The starting design is a nanobody that sits against a largely helical surface of its target, an anti-sigma factor antagonist from Bacillales.

Target sequence: MNYSIVEKGNDSLEVWIEGDIDIDSTEEFDEHLVPLMEKHRSVTLSLQDVPFVDSSGIGVLLNTVRNLNDKGIAISIRNVQKEVMEVFELLEIPEILGRNVLG

Starting nanobody: QVQLVESGGGLVQAGGSLRLSCAASGFTVSDYAMAWYRQAPGKQRELVAAITPSGRLLYADFVKGRFTISRGNAKNTVYLQMNSLSVEDTAVYYCATLQLGASNRVNRYWGQGTQVTVSS

Predicted starting complex, target first:
């Protein structure tokens, strides 16, 4: 998993993920991405270049969103590929996260 | 233990209809996402239709309007009504369930599949 960062005005952060989100992503999210996200008022996470998310990756995403929302940080997940979104819809992930997060 | 057993496949002429059934055991079909997938020779397995625990329906673009997924909760069974079949619908059809556990663990279970063959 690779990522790139775009700092936006008004304490906004864009994070662009490239590659699969799986068990190997847990450390990158917990130790690097989440601490950076916590320094901002809003975050957009783009999955445009993420072709696959496994069971561990879904857990990482759910926990990340929960942690940021608990701190009052707005987060949205955008540009989800069709096959990944099908899995999310089947598991009712948009309902768990809220449609403002994943719509 | 989760088990899924598909039935109702067979040979049918183009324009015809089939009804597939998926008998589930080891869990209640209304508690989890239930789906039909298909796999044609040389192709990847693809989603056909699904029903979520809340009753939300999902259909692949290629089957919209021709197929209907439903649940028979009294029989713990999921159905796929397939109408207006074409040769391009020829595939093995698999029943599946996707289950999200308490620790956010996703488990996916498959049936053995049932062959659908559409002749022109």
């Amino acid at each position: 998993m690779n990522y790139s960062i775009v700092e936006k005005g008004n304490d906004s952060l864009e994070v662009w993920i490239e590659g699969d989100i799986d068990i190997d992503s847990t450390e990158e999210f917990d130790e690097h991405l989440v601490p950076l996200m916590e320094k901002h008022r809003s975050v957009t996470l783009s999955l445009q270049d993420v072709p696959f998310v496994d069971s561990s990756g879904i857990g990482v995403l759910l926990n990340t969103v929960r942690n940021l929302n608990d701190k009052g940080i707005a987060i949205s997940i955008r540009n989800v590929q069709k096959e990944v979104m099908e899995v999310f819809e089947l598991l009712e992930i948009p309902e768990i996260l809220g449609r403002n997060v994943l719509g | 233990q989760v088990q899924l057993v598909e039935s109702g496949g067979g040979l049918v002429q183009a324009g015809g209809s089939l009804r597939l059934s998926c008998a589930a055991s080891g869990f209640t079909v209304s508690d989890y996402a239930m789906a039909w997938y298909r796999q044609a020779p040389g192709k990847q397995r693809e989603l056909v239709a699904a029903i979520t625990p809340s009753g939300r329906l999902l259909y692949a673009d290629f089957v919209k309007g021709r197929f209907t997924i439903s649940r028979g909760n009294a029989k713990n069974t999921v159905y796929l009504q397939m109408n207006s079949l074409s040769v391009e619908d020829t595939a093995v059809y698999y029943c599946a369930t996707l289950q999200l556990g308490a620790s956010n663990r996703v488990n996916r279970y498959w049936g053995q599949g049932t062959q659908v063959t559409v002749s022109s």

Residues are numbered sequentially along each chain, not by an antibody scheme. The nanobody's A33, A50, T52, L58 and L98 gather around target L90. Its second binding loop, CDR2, faces the target's acidic E89, E92 and E95, while CDR3 reaches target S55, I58, L62 and L91. Framework residue L47 rests against target E86.

All structures and binding changes here come from computational prediction, not measurement. Each variant is compared with its parent sequence, the best design so far.

## Variant 1: S54F+R108Y

Nanobody S54 hydrogen-bonds to target E92 through both backbone and side chain, while nanobody R108 grazes target V87. S54F+R108Y would impair predicted recognition of the target. True?

Result: True, predicted recognition is impaired. No reliable pose emerges. Losing the serine hydroxyl may matter, but the mutations' effects cannot be separated.

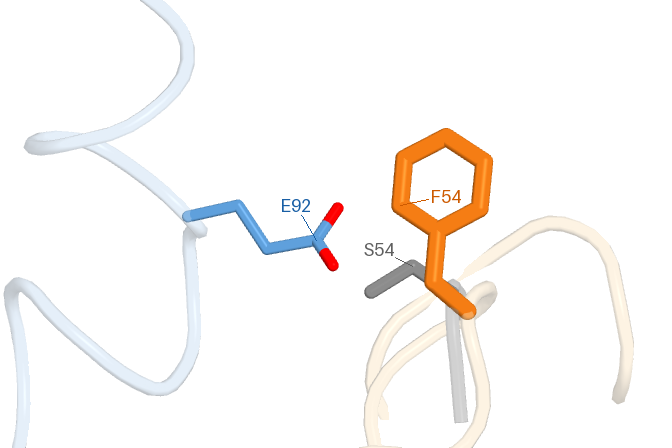
S54F beside target E92, with the old side chain in gray, the new one in orange and the target in blue. Throughout, dashed lines are the polar contacts of just the one model drawn; the text follows the consensus of the predictions, so the two can differ.

## Variant 2: N104D

In CDR3, N104 rests against target L62. Is the N104D variant expected to bind worse?

Result: No, about equally. Aspartate keeps that contact and adds a salt bridge to target R66, perhaps too exposed to water to give a net gain. The parent sequence stays.

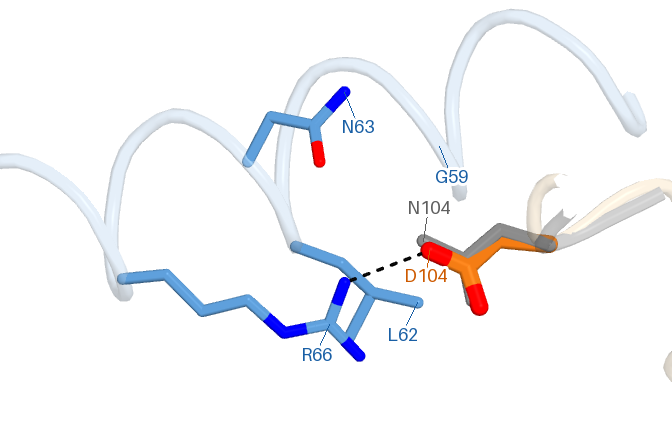
N104D with target G59, L62, N63 and R66.

## Variant 3: T52K+Q99V

Nanobody T52 touches target L90 and hydrogen-bonds to target E92, while Q99 in CDR3 brushes target L91. Is T52K+Q99V likely to harm predicted binding?

Result: Yes, it is predicted to be very harmful. The complex has no dependable structure. Lysine's charge suits an acidic patch, but it may be too long for this spot, and Q99V could also contribute.

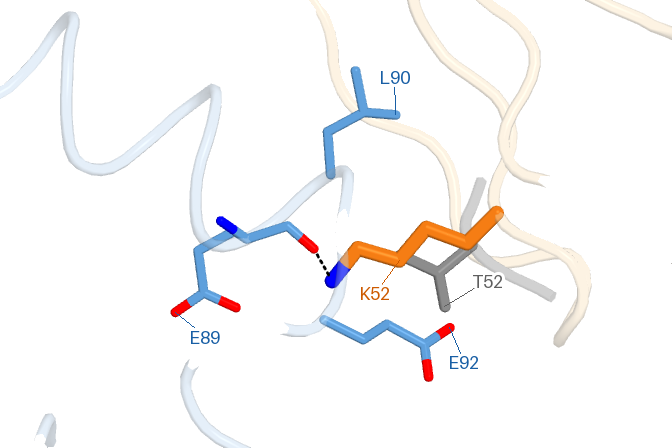
T52K with target E89, L90 and E92.

## Variant 4: L98I+R108Q

Nanobody L98 lies against target L90 and L91, whereas nanobody R108 hardly reaches target V87. L98I+R108Q would impair modelled recognition. True?

Result: Not true; modelled recognition stays steady. Isoleucine keeps only the packing with target L91, and glutamine finds no lasting partner. The arginine seems to contribute little in this pose. Neither mutation is kept.

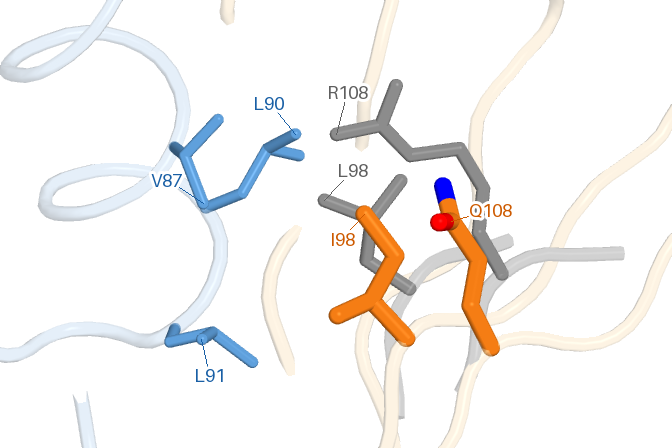
L98I+R108Q with target V87, L90 and L91.

## Variant 5: R56H

R56 in CDR2 forms salt bridges with target E89 and E95, though it lies near the like charge of target R99. Is R56H predicted to bind worse?

Result: Yes, worse. Its placement is uncertain, but histidine, shorter and mostly neutral, probably cannot bridge those glutamates.

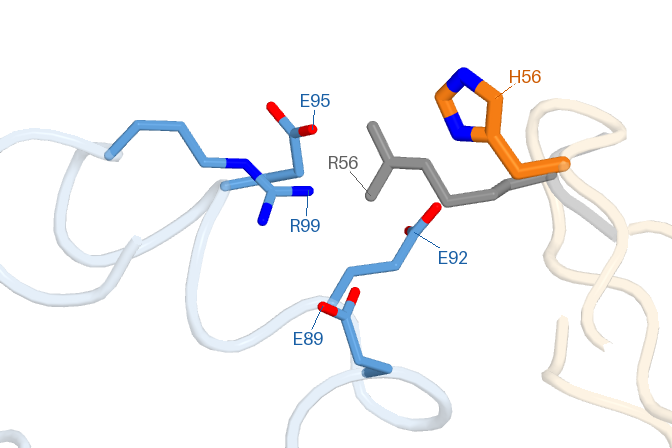
R56H laid onto the parent's pose, with target E89, E92, E95 and R99.

## Variant 6: S54Y

Nanobody S54 offers its small hydroxyl to target E92. Is S54Y likely to harm computed binding?

Result: Yes, it is computed to be harmful. No trustworthy pose is available. Tyrosine also carries a hydroxyl, but its bulky ring probably holds it too far out to replace serine's.

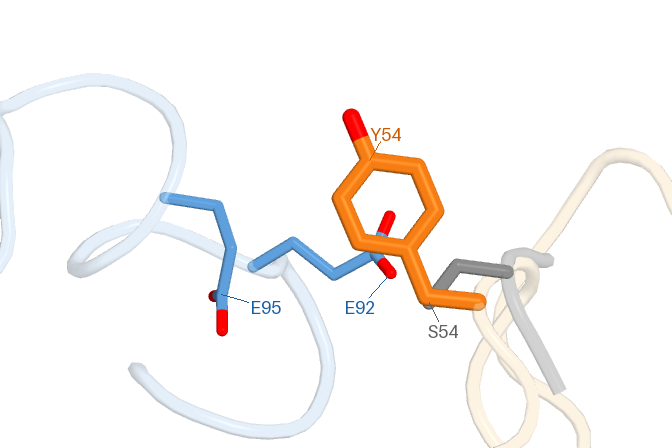
S54Y with target E92 and E95.

## Variant 7: N104Q+V106W

In CDR3, N104 touches target L62, and V106 nestles against target S55, I58 and L91. N104Q+V106W would impair predicted recognition. True?

Result: Not true; predicted recognition improves greatly, and this becomes the parent sequence. The pose shifts. Nanobody Q104 makes backbone hydrogen bonds with target S55, while the tryptophan keeps valine's partners and adds target D54 and V87.

Elsewhere on the nanobody, Y37 gains a hydrogen bond and R108 a salt bridge, both to target E86, and R105 settles against target F52. Nanobody A50 and L58 lose their packing with target L90. A ring may fill the hydrophobic patch better and help reseat the loop, but the credit belongs to the pair.

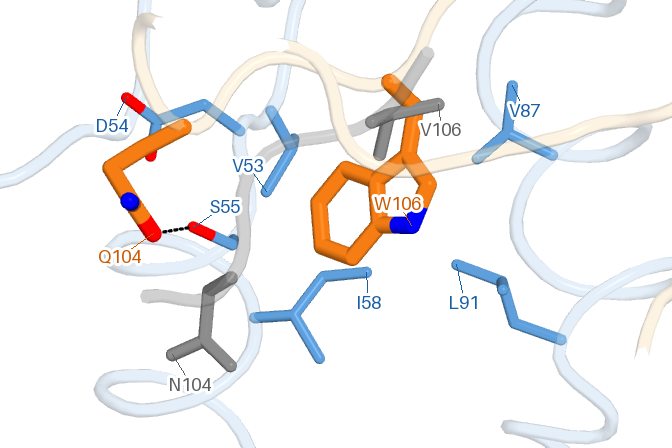
N104Q+V106W with target V53, D54, S55, I58, V87 and L91, the old nanobody laid onto the new pose.

## Variant 8: A50F

Nanobody A50 now only skims target L90. Is the A50F variant expected to bind worse?

Result: Yes, far worse. The prediction settles on no clear arrangement. Light contact need not mean spare room, and a ring here may crowd the interface.

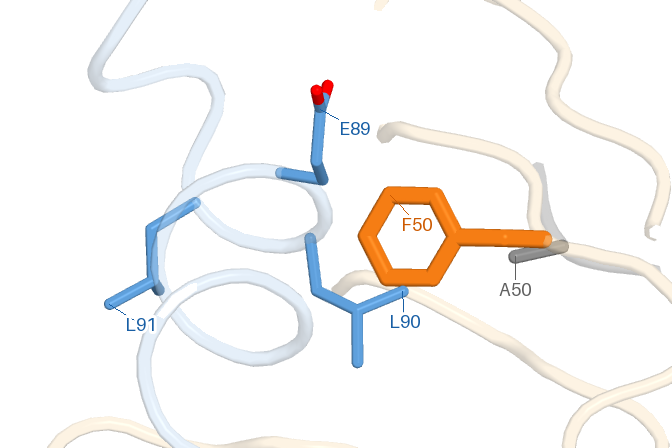
A50F laid onto the parent's pose, with target E89, L90 and L91.

## Variant 9: L58K+Q104K

Nanobody L58 leans on target E89, and nanobody Q104 bonds through its backbone to target S55. Is L58K+Q104K likely to harm modelled binding?

Result: Yes, it is modelled as harmful. Nanobody K58 only grazes target E89 despite their opposite charges, and K104 retains just the backbone-to-backbone bond with target S55. Either loss could explain the decline.

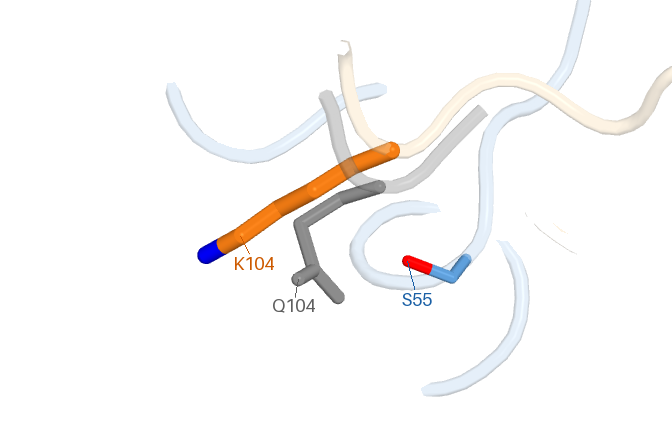
Q104K beside target S55.

## Variant 10: R56Y+L98F

Nanobody R56 now forms salt bridges with target E89, E92 and E95 and bonds to the E89 backbone. Nanobody L98 contacts target L90 and L91. R56Y+L98F would impair predicted recognition. True?

Result: True, predicted recognition is severely impaired. There is no reliable structure to inspect. Lost charge at one position and extra bulk at the other are both plausible causes.

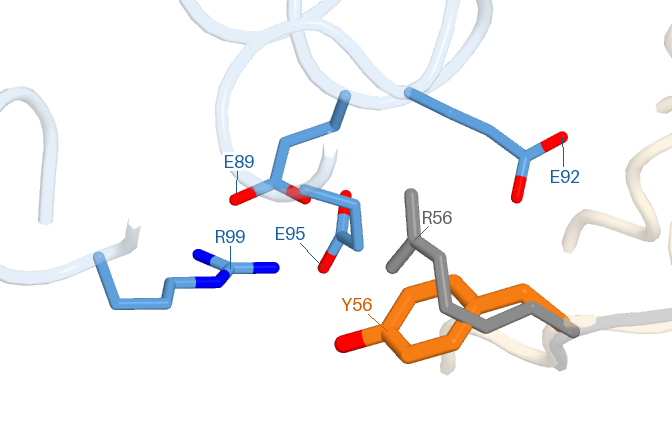
R56Y laid onto the parent's pose, with target E89, E92, E95 and R99.

## Variant 11: L58H+Q104N

Nanobody L58 sits against target E89, while Q104 ties CDR3 to target S55. Is L58H+Q104N predicted to bind worse?

Result: Yes, worse. Histidine only brushes target E89 and R99, and nanobody Y37 loses its bond to target E86. Asparagine keeps the backbone bonds and adds hydrogen bonds to target S55 and S56. That casts suspicion on losing the leucine, although neither mutation is tested alone.

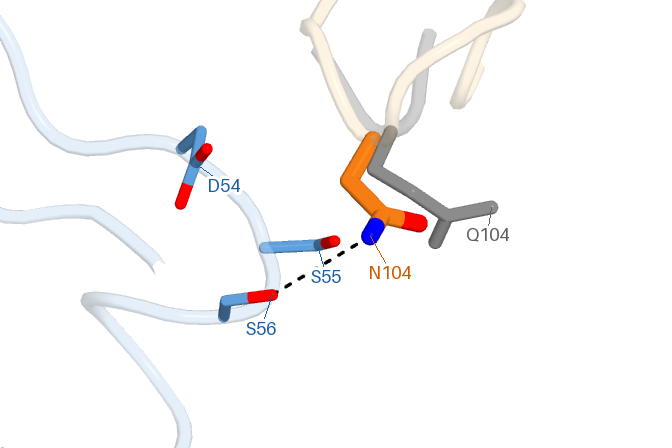
Q104N with target D54, S55 and S56.

## Variant 12: L98F

Nanobody L98 meets the target's leucine pair, L90 and L91. Is L98F alone likely to harm predicted binding?

Result: Yes, the predicted harm is large. Phenylalanine keeps target L90 but loses L91. Nanobody L58 regains target L90, yet nanobody Y37 and R108 lose their bonds to target E86, and nanobody R56 stops packing against target E95. The ring seems to fit poorly enough to disturb the wider interface.

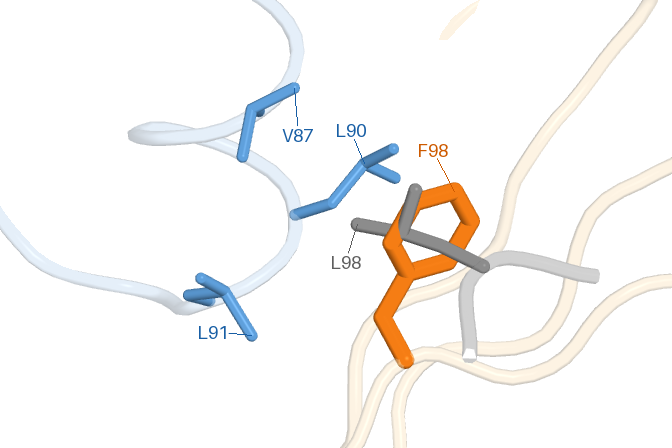
L98F with target V87, L90 and L91.

## Variant 13: T52E+R105W

Nanobody T52 hydrogen-bonds to target E92, and nanobody R105 lies against target F52. T52E+R105W would impair computed recognition. True?

Result: True, computed recognition falls sharply. The pose is unresolved. A glutamate facing target E92 would probably be repelled, though the tryptophan may share the blame.

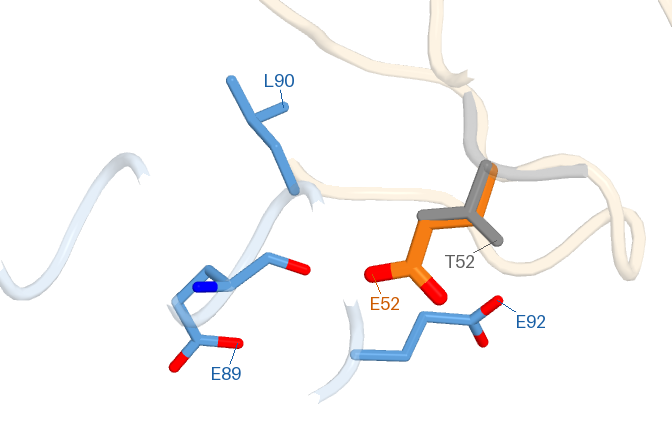
T52E laid onto the parent's pose, with target E89, L90 and E92.

## Variant 14: L98I+R108N

Nanobody L98 touches target L90 and L91, and nanobody R108 pairs with target E86. Is L98I+R108N expected to bind worse?

Result: Yes, far worse, with no convincing pose. The similar L98I+R108Q is neutral in the starting design, where the arginine has no salt bridge to lose. The shifted pose may have made that charge important, or may tolerate isoleucine less well.

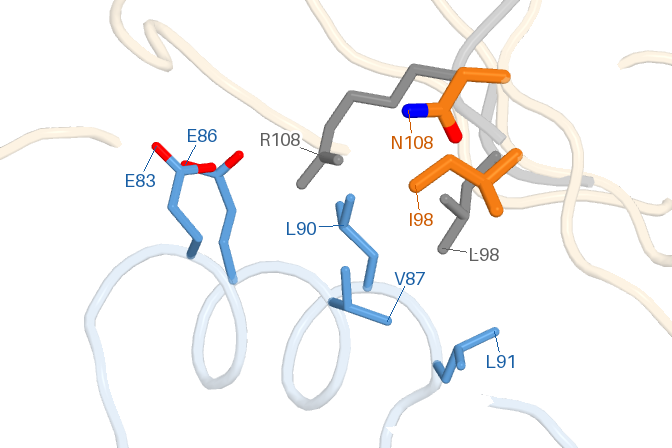
L98I+R108N laid onto the parent's pose, with target E83, E86, V87, L90 and L91.

## Variant 15: R56V

Nanobody R56 reaches across target E89, E92 and E95. Is R56V likely to harm modelled binding?

Result: Yes, it is modelled as very harmful. The new contacts are uncertain, but valine has neither arginine's reach nor its charge. As with histidine and tyrosine, losing the salt bridges is a likely cost.

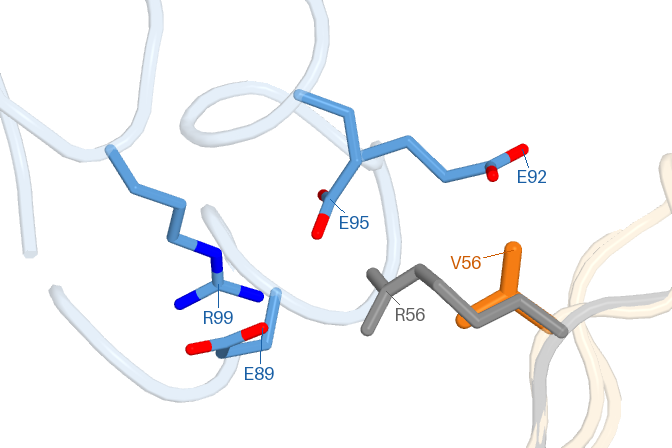
R56V laid onto the parent's pose, with target E89, E92, E95 and R99.

## Variant 16: T52A

Nanobody T52 both touches and hydrogen-bonds to target E92. T52A would impair predicted recognition. True?

Result: True, predicted recognition is impaired. Alanine keeps the contact but loses the bond. Nanobody R56 gains packing against target E92, while framework L47 loses its hold on target E86. This single mutation suggests that threonine's hydroxyl matters.

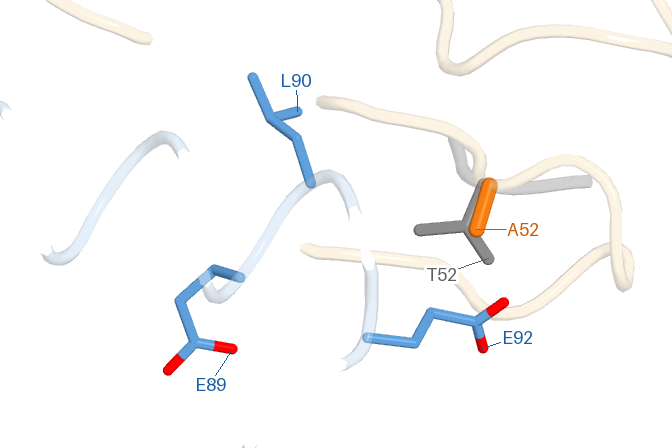
T52A with target E89, L90 and E92.

## Variant 17: W106F

Nanobody W106 covers target D54, S55, I58, V87 and L91. Is the W106F variant predicted to bind worse?

Result: No, better, and the mutation is kept. Phenylalanine touches target S55, I58 and L91, just as the original valine does, so these contacts alone do not explain the gain. The smaller ring may simply fit more comfortably than tryptophan.

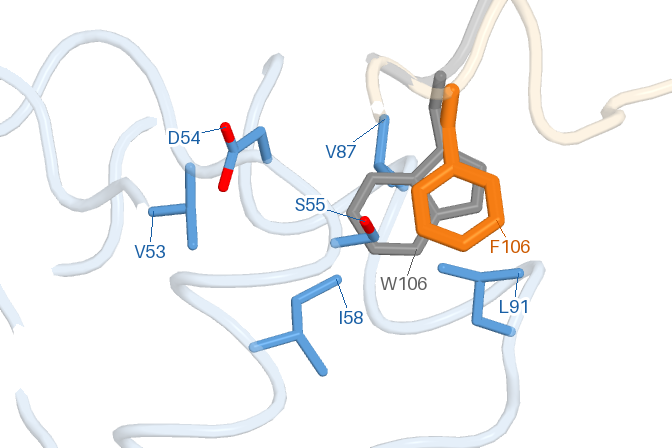
W106F with target V53, D54, S55, I58, V87 and L91.

## What this target wants from a binder

The best design carries N104Q+V106F relative to the start. It is predicted to bind far better, with a confidently modelled interface.

Final nanobody: QVQLVESGGGLVQAGGSLRLSCAASGFTVSDYAMAWYRQAPGKQRELVAAITPSGRLLYADFVKGRFTISRGNAKNTVYLQMNSLSVEDTAVYYCATLQLGASQRFNRYWGQGTQVTVSS

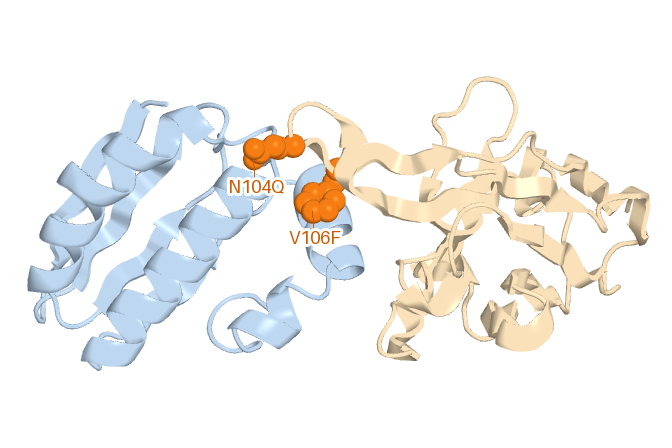
The final complex, with the target in pale blue, the nanobody in pale orange and side chains that differ from the start as orange spheres.

On the target's hydrophobic patch of I58, L90 and L91, the predictions favor carefully sized side chains. In the nanobody that means phenylalanine at 106 and leucine at 98, with A33 adding contact and position 50 staying small.

Along the target's acidic stretch, they favor small hydrogen-bond donors and long positive side chains. Nanobody T52 and S54 bond to target E92, and nanobody R56 bridges target E89 and E95, with nanobody L58 packed against E89. Nanobody R108 ends up pairing with target E83 and E86, the latter also held by framework Y37 and L47. In CDR3, Q104 bonds to target S55 and S56, and R105 rests on target F52, though neither's contribution is isolated.

The predictions argue against aromatic rings at nanobody positions 50, 54 and 98, and against giving up T52 or R56. Paired mutations also suggest keeping the nanobody's L58 and, once it has a salt bridge, R108. Added charge is no shortcut: none of the variants that introduce one improves predicted binding.